Designing a nanobody against ribosomal protein uL13

How do you bind a surface where acids, bases and nonpolar side chains lie side by side? Covering a charge means taking away some of its water, and a group that attracts one residue may repel the next. That is the problem at our site, which spans helices, strands and loops of the large ribosomal subunit protein uL13 from a Micrarchaeota archaeon.

Here is the target: MQVVDGTNMIFGRLASQLAKRLMKGEEIHLINAEKVVIIGNPVQISQRYLTKRGLKHKGRPEKSPVWPKVPHMLVKRMVRGMLPRASSRGRDALKRLRVYTGNPKKLEAGMKIENASFDGSSKHITIHEICKSIGYSS

And here is our starting binder, a nanobody of 116 residues: QVQLVESGGGLVRTGGSLRLSCAASGSSFRLANVKWYRQAPGLQREWIATIYLDGSTQYASSVEGRFTGSRENEETVYLYLNNLEPEDTAVYYCEVFVLSPLKYYWGQGTQVTVSS

Here is the predicted structure of the unmutated complex.
């Protein structure tokens, strides 16, 4: 079991490393998922997630799953997209991932993925801010 | 609707300290992460710190160990600048993301000048 701290981690780099480790059979607990960041224009990113959540249910409820608004569920959904879903290996890999908003189980301080840390001048938005923009109340 | 006011800047010698503050007025501001940025003359705006809603903090490597952020209350946060160097000379801004409207807000900034 490995605990990973998502605080200030760039999602794309973090998720690719998580996917690789999950496919190798590692069990991963990602804490502080709400503090993961996405690089880009915050308003455009928020509007993209509003569109994904708001426009896919009219008249065809079984066609498109609703995007989650809770931080840990959103992050797990995003990692799911990086795993091979047609195989039991990819589905089993996803089952080895546990994602948390904050650290409710008081797991020991998680490791940081070194090449994923945000420390730049780029525009960014946190998962928490995206979730609030699409209806998360906390 | 939301107004941010940064204050606490000034002229200080190398090795000195300052306390910056970011004060907000308006509805719903207390529910946001607060980010600190700085902009030196001729350079791009640089992220330096985030004070998360739960009171925890994260810093850019350029300031880690020297700068400390804290949340005073629902409308005010501080950034303590210690062991200042001439390279820290910049206008310092705080920033928040607000849902209504869906927008980032910035203050006018506060000037920090560090003399040799």
């Amino acid at each position: 079991m490995q605990v990973v701290d998502g605080t200030n981690m760039i999602f794309g780099r973090l998720a690719s490393q998580l996917a690789k480790r999950l496919m190798k059979g590692e069990e991963i607990h990602l804490i502080n998922a709400e503090k993961v960041v996405i690089i880009g224009n915050p308003v455009q990113i928020s509007q993209r997630y509003l569109t994904k959540r708001g426009l896919k249910h009219k008249g065809r409820p079984e066609k498109s799953p609703v995007w989650p608004k809770v931080p840990h569920m959103l992050v797990k959904r995003m990692v799911r997209g990086m795993l091979p879903r047609a195989s039991s290996r990819g589905r089993d890999a996803l089952k080895r991932l546990r994602v948390y908003t904050g650290n409710p189980k008081k797991l020991e301080a998680g490791m940081k993925i070194e090449n994923a840390s945000f420390d730049g001048s780029s525009k960014h938005i946190t998962i928490h801010e995206i979730c609030k923009s699409i209806g998360y109340s906390s | 609707q939301v107004q941010l006011v940064e204050s606490g800047g000034g002229l200080v010698r190398t090795g000195g300290s300052l306390r910056l503050s970011c004060a907000a007025s308006g509805s719903s501001f207390r529910l946001a992460n607060v980010k600190w940025y700085r902009q030196a003359p001729g350079l791009q705006r640089e992220w330096i710190a985030t004070i998360y809603l739960d009171g925890s903090t994260q810093y850019a490597s350029s300031v880690e160990g020297r700068f400390t952020g804290s949340r005073e209350n629902e409308e005010t946060v501080y950034l303590y600048l210690n062991n200042l160097e001439p390279e820290d000379t910049a206008v310092y801004y705080c920033e928040v993301f607000v849902l209504s409207p869906l927008k980032y807000y910035w203050g006018q900034g506060t000037q920090v000048t560090v003399s040799s």

Every structure and every effect on binding here is computed, not measured. Numbering runs sequentially along each chain rather than by an antibody scheme. Substitutions are always in the binder, and each variant is built on, and compared with, the best design so far.

1. We begin in CDR2 with Y52F, and the predicted change in binding is a large decrease. The tyrosine rests against target T7 and K35; with phenylalanine, the binder cannot be placed reliably. Only a hydroxyl has gone, so we infer that it matters, although the contacts do not show why.

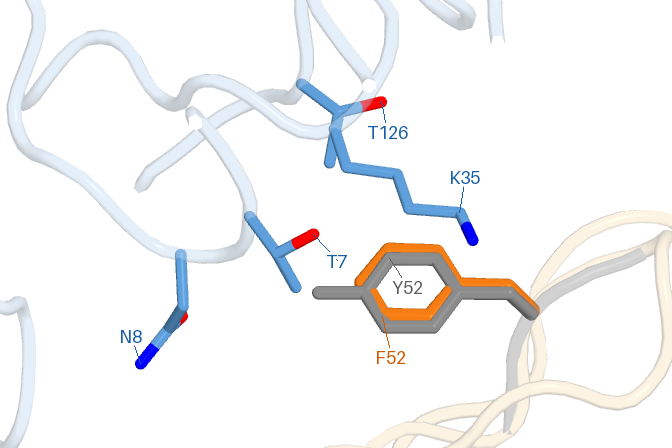
Y52F laid onto the earlier pose near target T7 and K35, with the old side chain gray, the new one orange and target residues blue. Here and below, any dashes link polar atoms that lie close in one sampled model; some don't hold up in repeat predictions, and the text doesn't count them.

2. In the modelled complex, the CDR3 variant F97S binds less favorably than the best design so far. Phenylalanine lies against target I125 and E129, whereas serine only grazes E129. A small polar group probably leaves too much of that isoleucine uncovered.

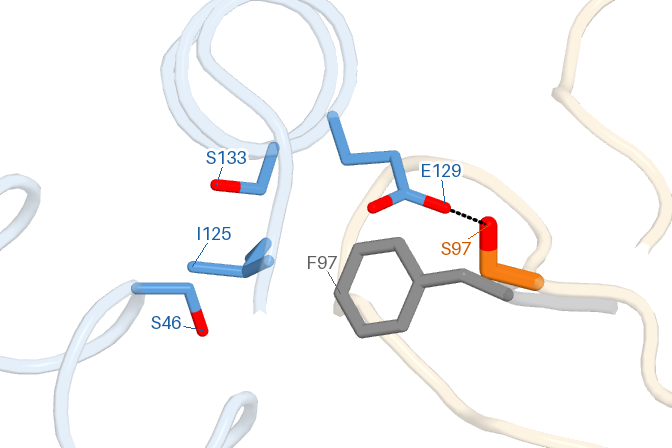
F97S beside target I125 and E129.

3. With N33Y in CDR1 and F97N and L99Q in CDR3, the binder is expected to bind much less readily. Originally, N33 brushes target T126, H128 and E129, F97 covers target I125, and L99 meets target K132 and S133. The variant has no dependable arrangement. Added bulk or lost nonpolar surface could be responsible.

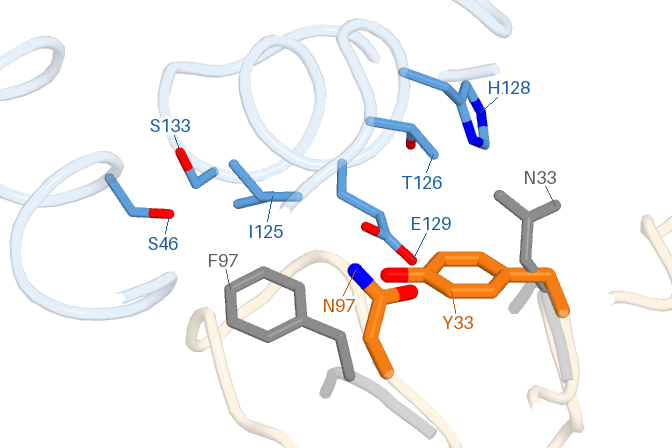
N33Y and F97N laid onto the earlier pose near target I125, T126, H128 and E129.

4. After L53Y in CDR2, the binder is predicted to bind much more tightly. Leucine contacts only target H128. Tyrosine keeps that contact, lies against target E34 and hydrogen bonds to it. A ring tipped with a hydroxyl seems well suited here, offering both a broad surface and a partner for the acid. We carry Y53 forward.

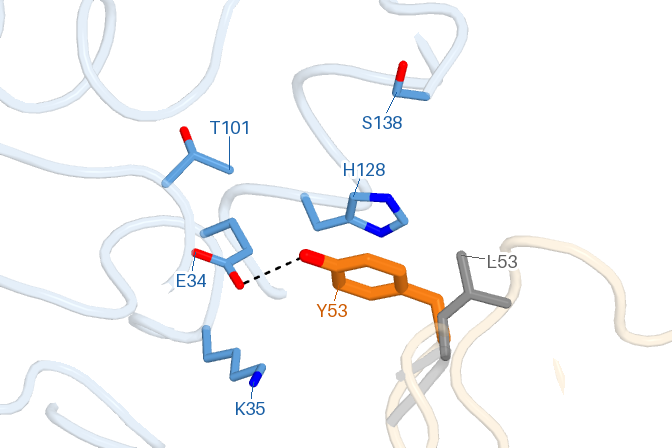
L53Y beside target E34 and H128.

5. Prediction places the CDR3 pair F97K and L102H far below the best design so far. In that design, F97 touches target P42, I125 and E129, and L102 touches target S46. The variant finds no convincing placement. Burying lysine beside proline and isoleucine may be costly, but we cannot separate that from the histidine's effect.

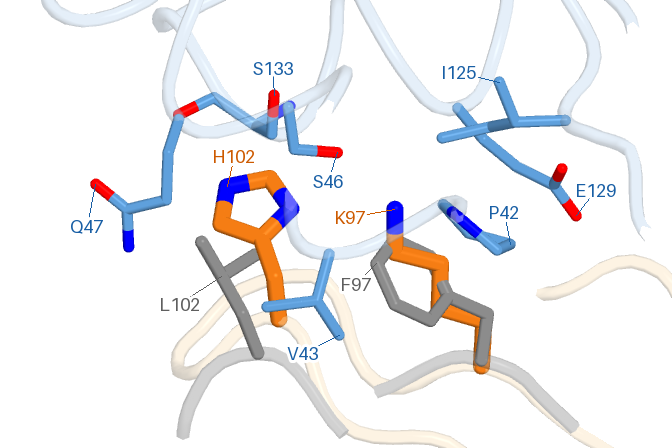
F97K and L102H laid onto the earlier pose near target P42, S46, I125 and E129.

6. The short version for D54V in CDR2 with Y104F in CDR3: much worse predicted binding. D54 sits near the like charge of target E34 but forms a salt bridge with target K35. Valine touches both, plus target H128, and gives up the bridge. Phenylalanine keeps Y104's contact with target P42 but loses its hydrogen bond to the target H124 backbone. Those polar links may be worth more than relief from repulsion, though contacts also change at binder N33 and W47.

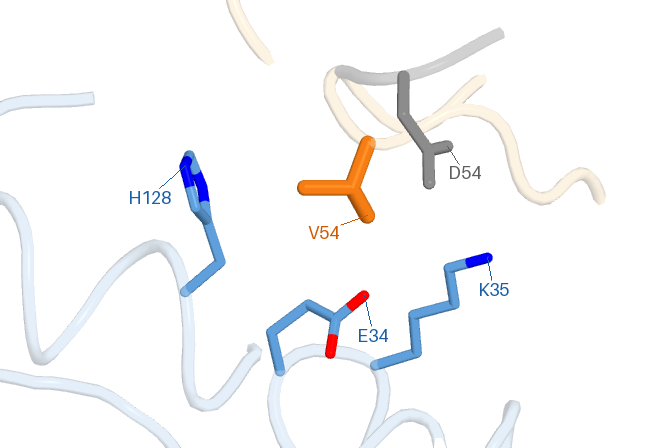
D54V beside target E34, K35 and H128.

7. For Y52E with D54Q, the computed effect is a large drop in binding. We remove the ring lying on target T7 and K35, along with the aspartate paired with that lysine, and no trustworthy complex emerges. Moving the acid along CDR2 apparently does not compensate.

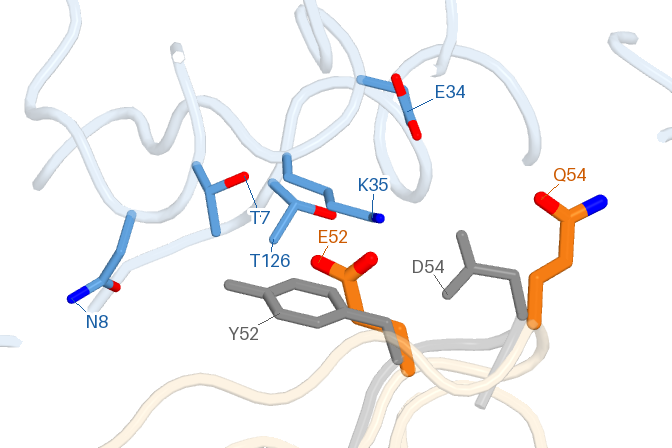
Y52E and D54Q laid onto the earlier pose near target T7, E34 and K35.

8. Modelled with the target, the variant with L31I in CDR1 and Y53L binds less favorably. Position 31 loses its contact with target S138. Leucine at 53 gives up target E34 and settles against target H128, E129 and K132, with a backbone hydrogen bond to E129. The whole binder shifts, and its own K35 loses a salt bridge to target E129. New local contacts can evidently come with losses elsewhere.

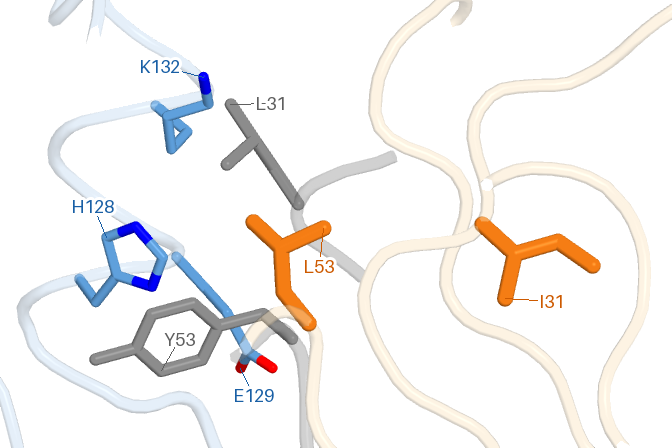
Y53L and L31I, with the old binder laid onto the new pose, and target H128, E129 and K132.

9. Carrying L31N, Y52L and Y53L, the binder is predicted to engage far less readily. The original residues reach target S138, T7, K35, E34 and H128; where the replacements sit is uncertain. Losing both CDR2 tyrosines is a plausible cause, since leucine has neither ring nor hydroxyl.

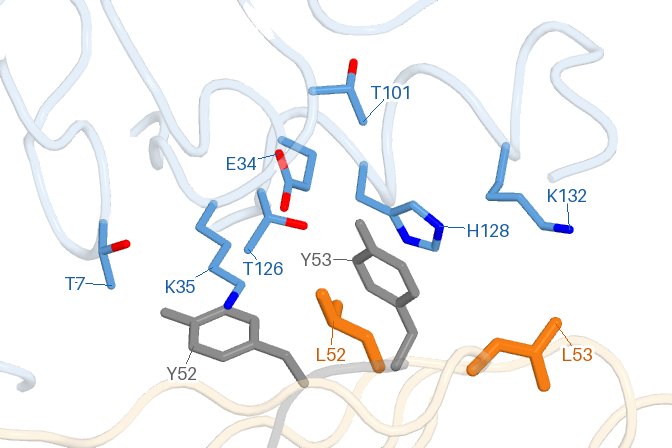
Y52L and Y53L with target T7, E34, K35 and H128.

10. After F97Y, L102V and Y104R in CDR3, the binder is expected to bind more loosely. Tyrosine at 97 keeps target P42 but loses target I125 and E129. Arginine makes no lasting contact, giving up target P42 and the bond to the target H124 backbone. Valine adds target P42 and V43 to the contact with S46, seemingly too little to offset those losses.

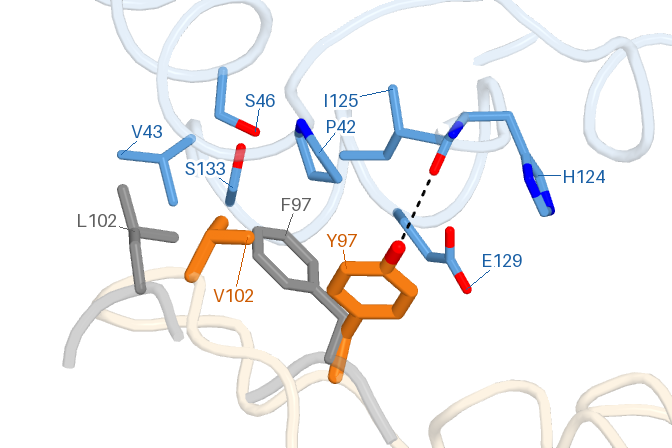
F97Y and L102V near target P42, V43, S46 and I125.

11. The calculation puts Y52L, Y53L and K103R together far below the best design so far. Binder K103, in CDR3, has no stable target contact to lose, while the tyrosines cover target T7, K35, E34 and H128. Again the placement is unresolved, and suspicion falls on the two leucines shared with variant 9.

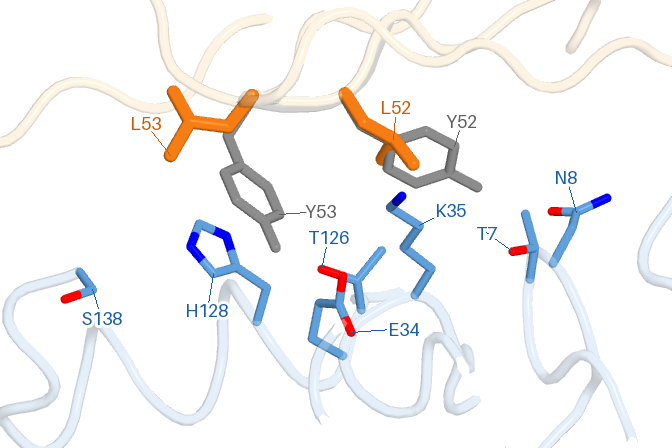
Y52L and Y53L laid onto the earlier pose near target T7, E34, K35 and H128.

12. In brief, for Y52M, L99F and Y104H: binding is predicted to be much worse. These positions normally meet target T7 and K35, K132 and S133, and P42 and H124, respectively. We have no reliable new structure to apportion blame, but replacing Y52 was enough for a large predicted loss in variant 1.

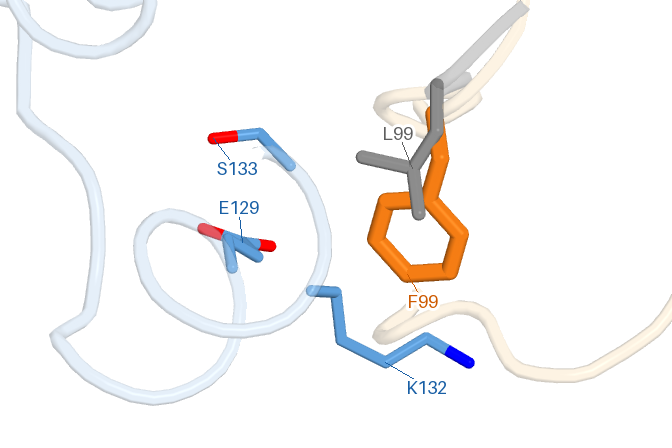
L99F laid onto the earlier pose near target E129, K132 and S133.

13. For N33T alone, the predicted change is a decrease in binding. In the best design so far, this CDR1 asparagine hydrogen bonds to target T126 and E129. Threonine only skims E129. Being polar is apparently insufficient; the amide's reach and geometry probably count.

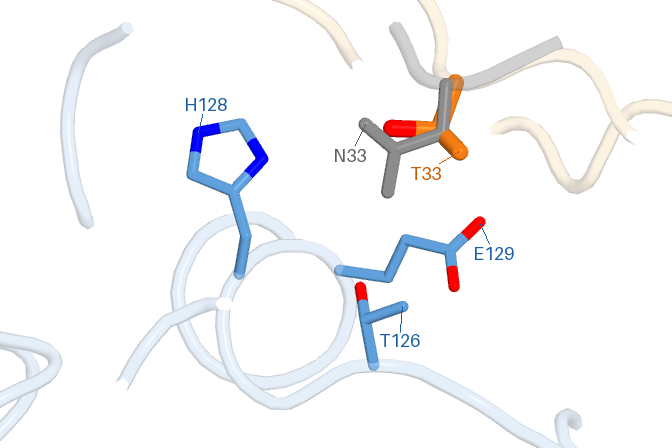
N33T beside target T126, H128 and E129.

14. The variant with K35R, S56T and F97L, one in each CDR, is computed to bind more favorably. Arginine keeps the lysine's packing and hydrogen bond with target H124 but loses the salt bridge to target E129. Threonine loses serine's hydrogen bond to target K35. Leucine preserves the contacts with target P42, I125 and E129, suggesting that position 97 needs no ring. Binder L102 also gains target P42, but the mixed contacts do not clearly explain the improvement. We keep all three substitutions.

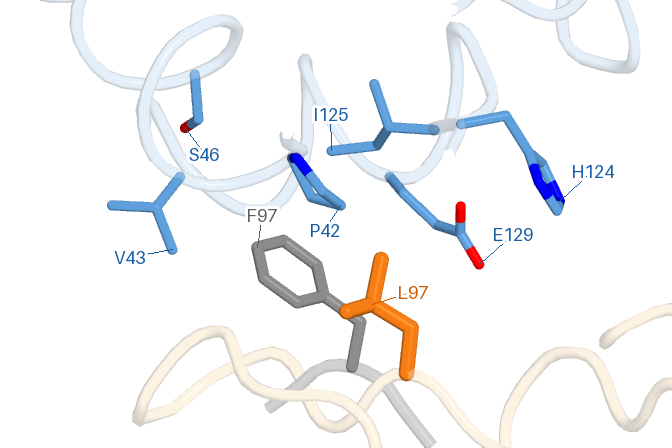
F97L beside target P42, I125 and E129.

15. Given Y53I, the binder is expected to bind far less readily. Isoleucine retains target H128 but loses both packing and hydrogen bonding with target E34. Binder R35 gains a salt bridge to target E129, which does not rescue it. As in variant 4, reaching that CDR2-facing acid, target E34, seems important.

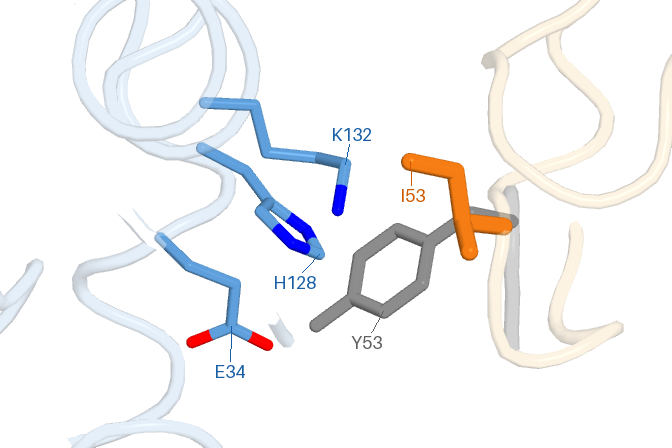
Y53I beside target E34, H128 and K132.

16. After T56G in CDR2 and L99T in CDR3, the binder is predicted to bind more tightly. Glycine gives up only a glancing touch on target K35. Threonine at 99 keeps target E129 and K132 and adds S133, polar surroundings that may suit its small, hydroxyl-bearing side chain. Binder R35 gains the salt bridge to target E129, while Y104 loses its bond to the target backbone. Neither substitution can take sole credit, and we keep both.

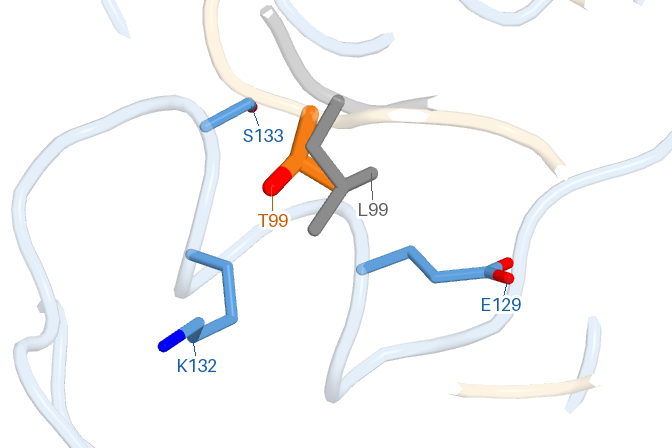
L99T beside target E129, K132 and S133.

That makes variant 16 our best overall. It carries K35R, L53Y, S56G, F97L and L99T, has a confidently modelled interface, and is predicted to bind far better than the start.

Here is its sequence: QVQLVESGGGLVRTGGSLRLSCAASGSSFRLANVRWYRQAPGLQREWIATIYYDGGTQYASSVEGRFTGSRENEETVYLYLNNLEPEDTAVYYCEVLVTSPLKYYWGQGTQVTVSS

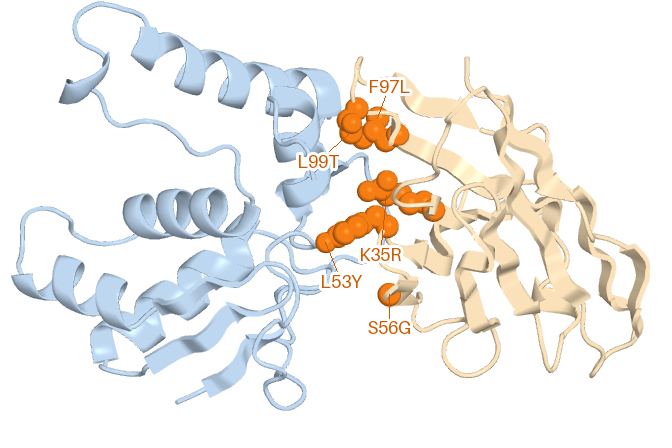
The final complex, with the target pale blue, the binder pale orange and side chains that differ from the start as orange spheres.

So what does this target want? In CDR2, the predictions favor two tyrosines: Y52 against target T7 and K35, and Y53 spanning target H128 and E34. In CDR1, they favor asparagine at 33, hydrogen bonding to target E129. Single substitutions support each of these, and also argue against a small polar residue at 97, where leucine or phenylalanine covers target P42 and I125.

With less certainty, because these positions changed in groups, the predictions favor an acid at 54 for target K35, a long basic side chain at 35 for target H124 and E129, threonine at 99 beside target K132 and S133, leucine at 102 and tyrosine at 104. Position 56 can do without a side chain. Framework W47 and CDR2 Q58 also contact the target but remain untested. What the predictions suggest avoiding is replacing either CDR2 tyrosine, making position 97 polar, or trading the polar groups at 54 and 104 together for purely nonpolar contact.